Biochemist: What surface does this antibody Fv cover on its target, a thioesterase from Pseudomonadota? Here are the sequences, numbered sequentially along each chain rather than by an antibody scheme.

Target: MAGLRIYETAILPEWIDYNGHLRDAYYTLIVSLASDALMDRLHLDAAYRKRTSCTLYTVEMHIHYLDEVKATDTALVGVRIVGADHKRIHAAFEILRAGHTGAAAVAEVMLLHVRQQGETAASVPFPPEVQAAIAQLEAETAGLSAAGPPSRRLELSSAPRSS

Starting heavy chain (HC) and light chain (LC): VH: QVQLQQSGAELARPGASVKLSCKATGYTFTSSQMQWVKQRPGQGMEWIGAIIPLQDITRYTQKFKGKATLTADKSSSTAFMQLRSLASEDSAVYYCARQNNSQRYVSLDYWGQGTTLTVSS VL: QAVVTQESALTTSPGETVTLTCRSSTGIPIANLTVNWVQEKPDHLFTGLIGGISNRVPGVPARFSGSLIGDKAALTITGAQTEDEAIYFCALLFDDHWVFGGGTKLTVL

Modelled complex:
Amino acid sequence: MAGLRIYETAILPEWIDYNGHLRDAYYTLIVSLASDALMDRLHLDAAYRKRTSCTLYTVEMHIHYLDEVKATDTALVGVRIVGADHKRIHAAFEILRAGHTGAAAVAEVMLLHVRQQGETAASVPFPPEVQAAIAQLEAETAGLSAAGPPSRRLELSSAPRSS
Amino acid sequence: QVQLQQSGAELARPGASVKLSCKATGYTFTSSQMQWVKQRPGQGMEWIGAIIPLQDITRYTQKFKGKATLTADKSSSTAFMQLRSLASEDSAVYYCARQNNSQRYVSLDYWGQGTTLTVSS
Amino acid sequence: QAVVTQESALTTSPGETVTLTCRSSTGIPIANLTVNWVQEKPDHLFTGLIGGISNRVPGVPARFSGSLIGDKAALTITGAQTEDEAIYFCALLFDDHWVFGGGTKLTVL
């Protein structure tokens, strides 16, 4: 696993499509649930959210589907911090099937720290203790290689011209 | 409150077949998987296989393919394991165990009380 | 065929902290496996303790904790009690098959 192991889930029956495989939307649900586990690891837990009215919004996600996941599998998720600033986290997630070394999917997300007041939300800086937790996790995951292809604009690939 | 109640002890002759049962109560039977495990003194614990009752999906360790057949009856919330062509090495205690399907972690959380099988000539 | 290795026996005293370990002989890193810990008490009484490396099954006392230490999974009992005398199995999930360790007999004297 090319990151810190932060999340695990069974593959629930309602997540399985008519081909017996995990439906594409539920790979993104797994990333979203892993983001909740990341928040807990960074002291952005339920008590923090209640005390401060602050949370993380996912503002962008890129995902690559690399292999099938089946009802008999267990999904394991690793995370690394690609970068962070005073109010944002760029995180990379790797979804593995338990007992496999290759990723079933890889994703990157941009997470934004926001304070919610009524029906509005505004970006706000991380408090010092959260900034320290982010820096520590970034250092712990520094130098780890990406587990899959980089994000790119979608295009149709032609057959290799010279092969 | 979750309970797995296994069938009683079995005494069988070599070459016979037996069918062991595991009745589940206290949860939605089709929301989880059921595991089957063999324990012999000095041999430790061997995983036999598992069934997903909702989709009727089974899987087995290679050693138990052809030896064990796992089934489930959703209406009675009961899992079954049939063992065929019994031999003395099949004498053991057999357990069912629930694998809880969860978005938080996977666990072998509740176990049956075991069924003792004795195969004697 | 995967082999899962545990200490065969450990002895501790009431109030002490003891750590049981579990590792795989395969080339698959422990972080790529899910880990469960199961307790066997006398008369074949099996109880799930830990799932997903570190998550206590509901009702399990807080003195039980799971972790990874290097290439091993670990079960730590902080402040062992006499009723903790039991056999402890780790179970590792390889693909869709569980593999159990040989079990660690914990004696509390």

Structural biologist: It covers the target's N-terminal strand, around R5 to A10, and the nearby loops bearing T72 and G99. HC CDR3 and LC CDR1 meet the strand, largely through backbone hydrogen bonds. All the structures and outcomes here come from a model, so they are plausible but unmeasured.

Biochemist: The first round combines HC N101T with LC I30T+L33I+G52P. What happens?

Structural biologist: Binding is predicted to be severely impaired. In the parent sequence, HC N101 rests on target A10 and the LC L33 backbone bonds to target R5, while LC I30 and G52 only graze the strand. Proline could strain the loop where glycine sat, but the variant has no reliable pose to tell us.

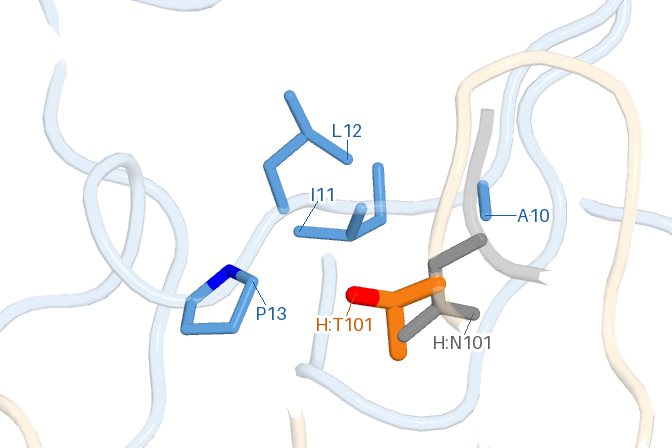
HC N101T near target A10, I11, L12 and P13, with the old side chain gray, the new one orange and target residues blue. In every panel, a dashed line is a polar contact in that particular model; the discussion ignores those that don't recur across predictions.

Biochemist: What about HC R104K with LC N32D+L33D+D96S?

Structural biologist: This too is predicted to impair binding greatly, and the model cannot place the antibody with confidence. Originally, LC N32 bonds to the target backbone at M1, G99 and H100, LC D96 touches target T72, and HC R104 skims target E8. Adjacent aspartates might be unwelcome near that glutamate, though no mutation is isolated.

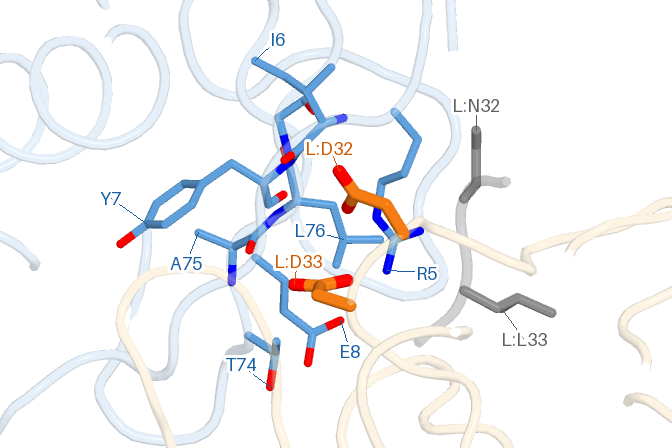
LC N32D+L33D, laid onto the earlier design's pose, with target R5 to E8 and T74 to V77.

Biochemist: And HC L54R+R59Y+N101T+R104H?

Structural biologist: The set is predicted to impair binding. HC R54 adds a salt bridge to target E14, HC Y59 keeps the contact with target T72, and HC H104 reaches target Y7, E8 and A37. However, HC T101 hardly meets target A10, and HC S102 loses its hydrogen bonds to the strand. That loosening may outweigh the gains.

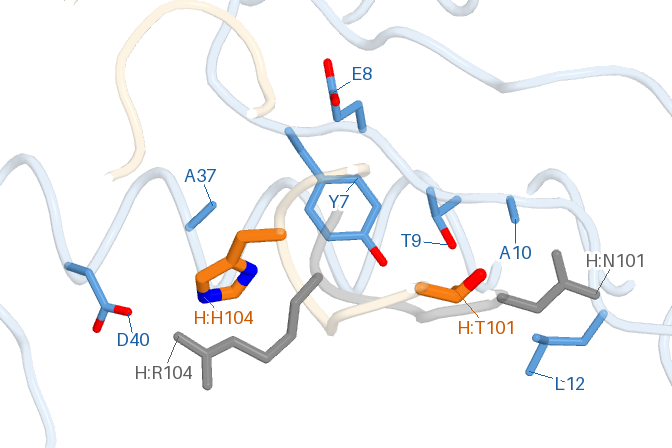
HC N101T+R104H with target Y7 to A10, A37 and D40.

Biochemist: What does LC A31Y do alone?

Structural biologist: It is predicted to improve binding, and joins the parent sequence. Alanine offered just a backbone hydrogen bond to target R5. Tyrosine keeps it, lies against target A2, G3, R5 and L96, and bonds to the G3 backbone, so its broad ring seems to cover surface that a methyl cannot reach. The HC contacts shift too, with HC N101 now bonding to target T9.

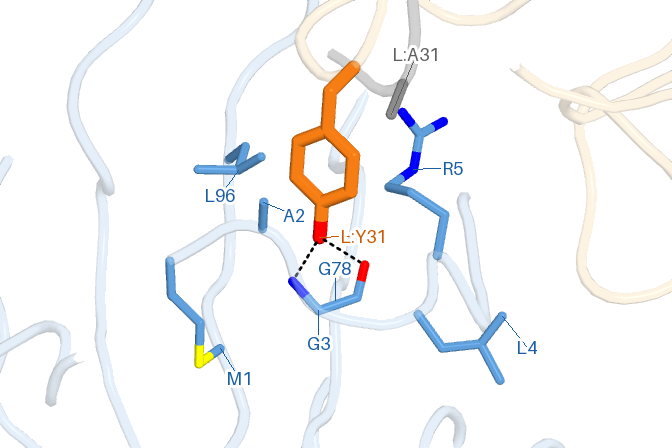
LC A31Y with target M1 to R5 and L96.

Biochemist: How does HC N101F+S102N+R104F with LC Y31A fare?

Structural biologist: The prediction is a large impairment of binding. LC A31 gives up the ring contacts, HC F101 cannot make asparagine's hydrogen bonds to target T9 and A10, and HC N102 adds little. In the current parent, HC R104 reaches a target helix at D36 and A37 and forms a salt bridge with D40, whereas phenylalanine retains only target Y7. Any of these losses could contribute.

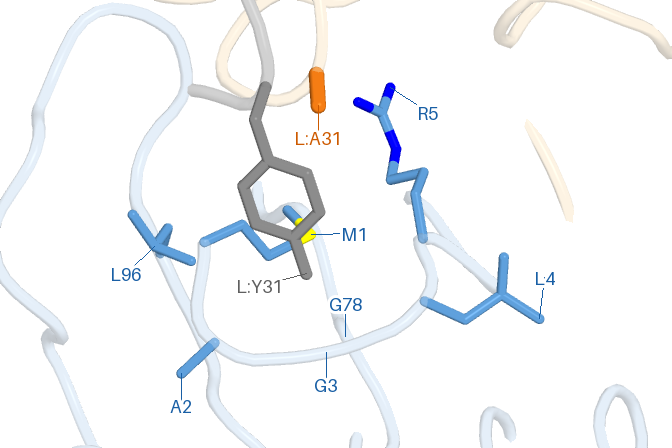
LC Y31A with target M1 to R5 and L96.

Biochemist: What comes of LC N32R?

Structural biologist: It is predicted to impair binding. Arginine keeps the backbone bond to target G99, forms a salt bridge with target E94, and reaches L96, T101 and G102. It loses asparagine's hydrogen bond to the target H100 backbone, however. That short polar link may be worth more than contacts from a long, flexible side chain.

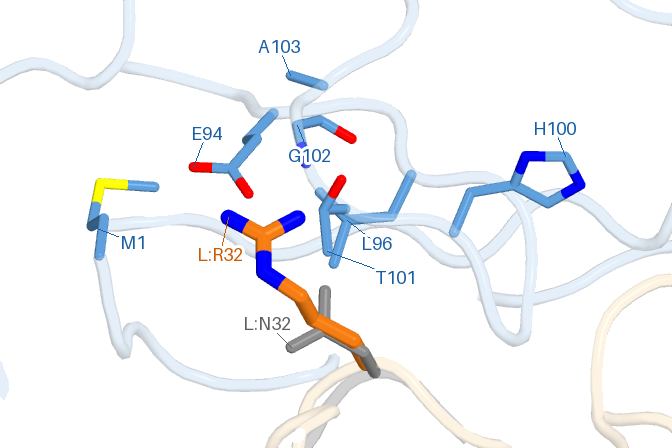
LC N32R with target E94, L96 and H100 to A103.

Biochemist: Suppose we take HC N101E+Y105N with LC Y31W+L33R.

Structural biologist: Predicted binding is badly impaired, and no dependable pose emerges. The mutations replace HC N101, which bonds to target T9 and A10, and LC Y31, which covers the target's N-terminus. They also put LC R33 near the like-charged target R5. HC Y105 had little contact to lose, but the effects cannot be separated.

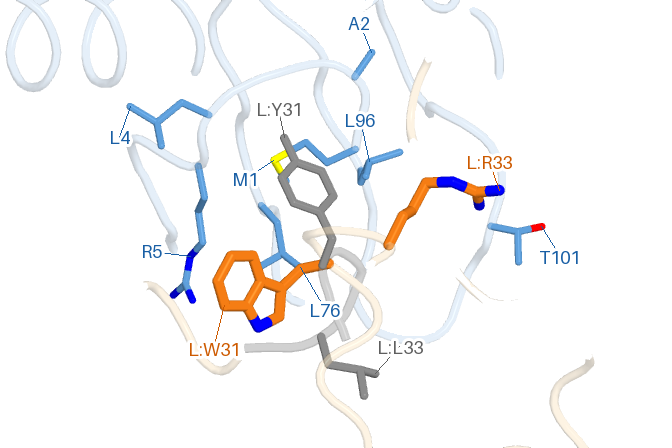
LC Y31W+L33R with target M1, A2, L4, R5, L76 and L96.

Biochemist: Does HC R59N matter?

Structural biologist: Binding is predicted to be essentially unchanged, so the parent stays. Arginine leans on target T72, while the shorter asparagine makes no lasting contact. LC D96 now touches T72, which may compensate, or the original contact may be worth little.

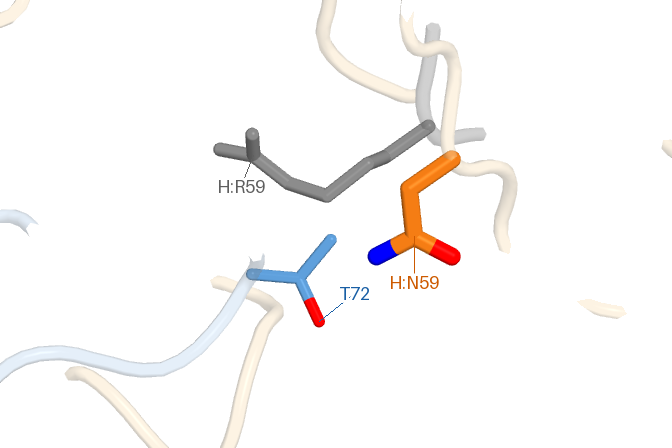
HC R59N with target T72.

Biochemist: And LC T34V?

Structural biologist: This mutation is predicted to improve binding and is carried forward. Threonine hydrogen-bonds to target E8. Valine, similar in shape with a methyl replacing the hydroxyl, sits against target E8 and T74 instead. Nonpolar contact apparently serves better here, perhaps because the hydrogen bond scarcely repaid the cost of stripping water from the hydroxyl.

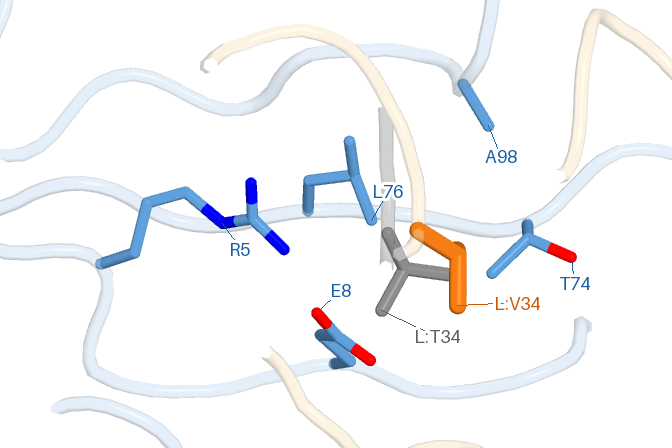
LC T34V with target R5, E8, T74, L76 and A98.

Biochemist: What of HC R104T+Y105N with LC L33I+D96Y?

Structural biologist: Together they are predicted to impair binding. HC T104 keeps the backbone bond to target E8 but loses arginine's contacts with Y7, D36, A37 and D40. HC N105 and LC I33 behave much like their predecessors, and LC Y96 settles on target T72. Shortening HC 104 is the likeliest cause, though it is not isolated.

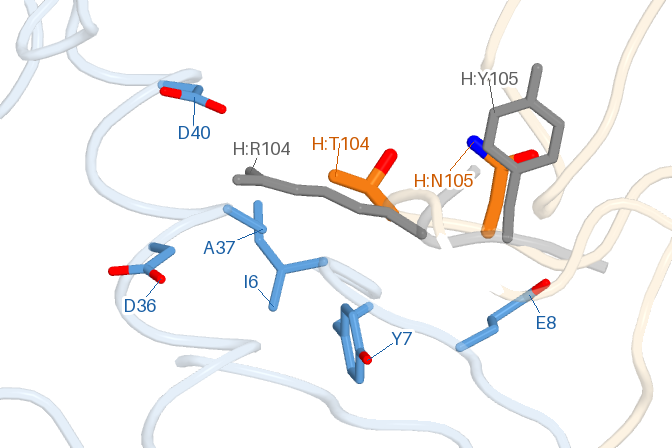
HC R104T+Y105N with target I6 to E8, D36, A37 and D40.

Biochemist: How about LC Y31S?

Structural biologist: On its own, it is predicted to impair binding sharply. The backbone bond to target R5 survives, but the contacts with target A2, G3 and L96 disappear. A hydroxyl on so short a side chain seems no substitute for tyrosine's ring and reach.

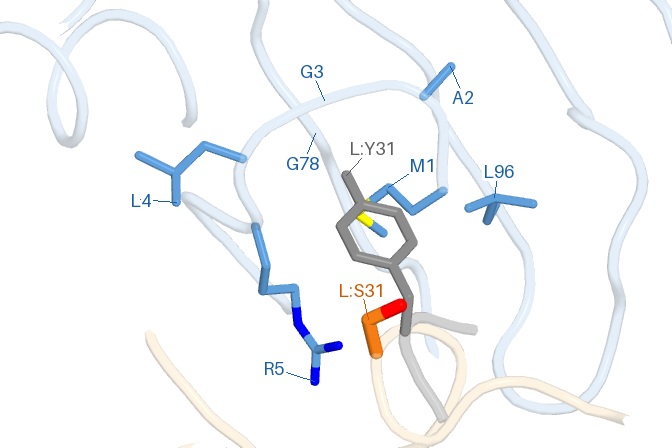
LC Y31S with target M1 to R5 and L96.

Biochemist: What does HC R59H change?

Structural biologist: Predicted binding stays about level, and arginine is retained. Histidine, like asparagine, lets go of target T72, and HC L54 also slips off target P13. This suggests that neither contact carries much weight.

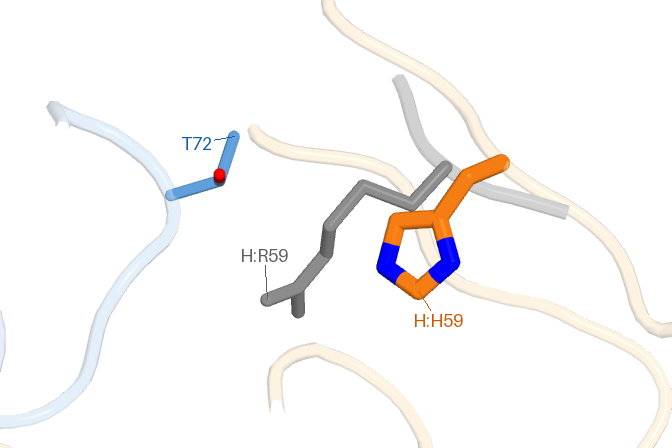
HC R59H with target T72.

Biochemist: Now take HC M34I+L54V+R104Y with LC L93A.

Structural biologist: This round is predicted to improve binding and becomes the parent sequence. HC Y104 preserves the contacts with target Y7, E8, D36 and A37, and trades the salt bridge for hydrogen bonds to D40 and the D36 backbone. HC V54 still touches target P13, HC 34 remains off the interface, and LC 93 has only glancing contact either way. Elsewhere, HC R59 bonds to target T72, LC F94 meets target G99, and LC D95 is no longer close to the like-charged target D73. Tyrosine is an appealing explanation, but the credit belongs to the set.

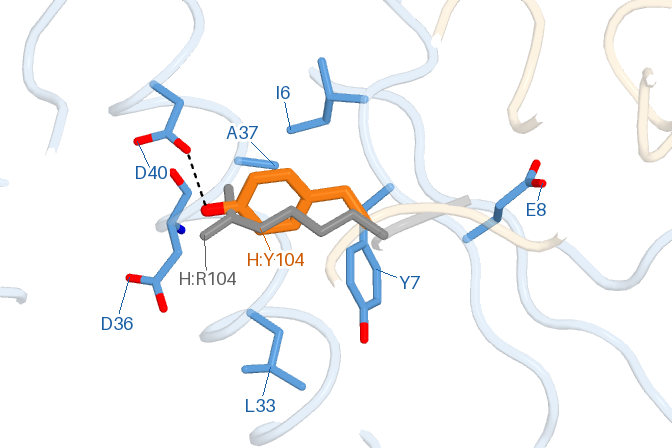
HC R104Y with target I6 to E8, L33, D36, A37 and D40.

Biochemist: And LC N32L?

Structural biologist: The model predicts that it impairs binding. Leucine keeps the backbone bond to target G99 and nestles against target L96 and T101, but cannot hydrogen-bond to the H100 backbone. Arginine lost the same bond, which supports a preference for asparagine here.

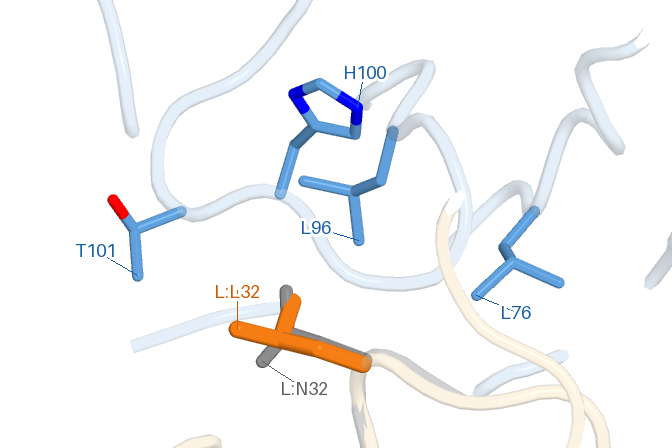
LC N32L with target L76, L96, H100 and T101.

Biochemist: Which design comes out best overall?

Structural biologist: The one carrying HC M34I+L54V+R104Y and LC A31Y+T34V+L93A. It is predicted to bind far better than the starting design, with a confidently modelled interface.

Its sequence is: VH: QVQLQQSGAELARPGASVKLSCKATGYTFTSSQIQWVKQRPGQGMEWIGAIIPVQDITRYTQKFKGKATLTADKSSSTAFMQLRSLASEDSAVYYCARQNNSQYYVSLDYWGQGTTLTVSS VL: QAVVTQESALTTSPGETVTLTCRSSTGIPIYNLVVNWVQEKPDHLFTGLIGGISNRVPGVPARFSGSLIGDKAALTITGAQTEDEAIYFCALAFDDHWVFGGGTKLTVL

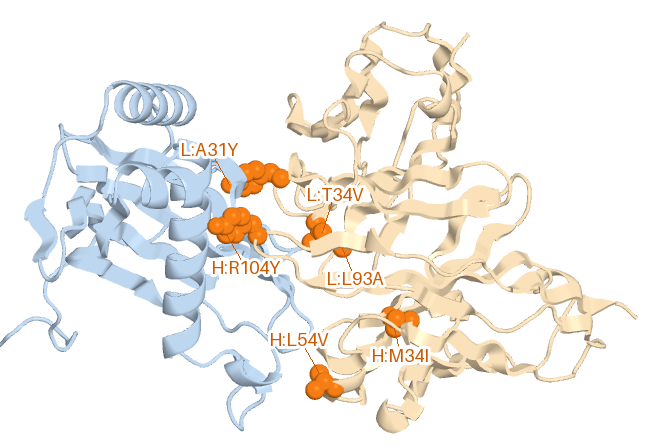
The whole final complex, with the target pale blue, the binder pale orange and side chains that differ from the start as orange spheres.

Biochemist: So what does this target want from a binder?

Structural biologist: The predictions favor backbone hydrogen bonds along its N-terminal strand, from LC 31 and 33 to target R5 and from HC 104 and 106 to target E8, flanked by well-fitted side chains. Single mutations support tyrosine at LC 31 to cover the target's N-terminus and L96, asparagine at LC 32 to hold the target H100 backbone, and valine at LC 34 against target T74.

Less certainly, since these changed only in combinations, they favor asparagine at HC 101 for target T9 and A10, and a long side chain with a polar tip at HC 104, such as tyrosine or arginine, to reach target D40. HC 59 appears tolerant. The predictions argue against shrinking LC 31, putting arginine or leucine at LC 32, and giving up hydrogen bonds to the target backbone for an outlying salt bridge.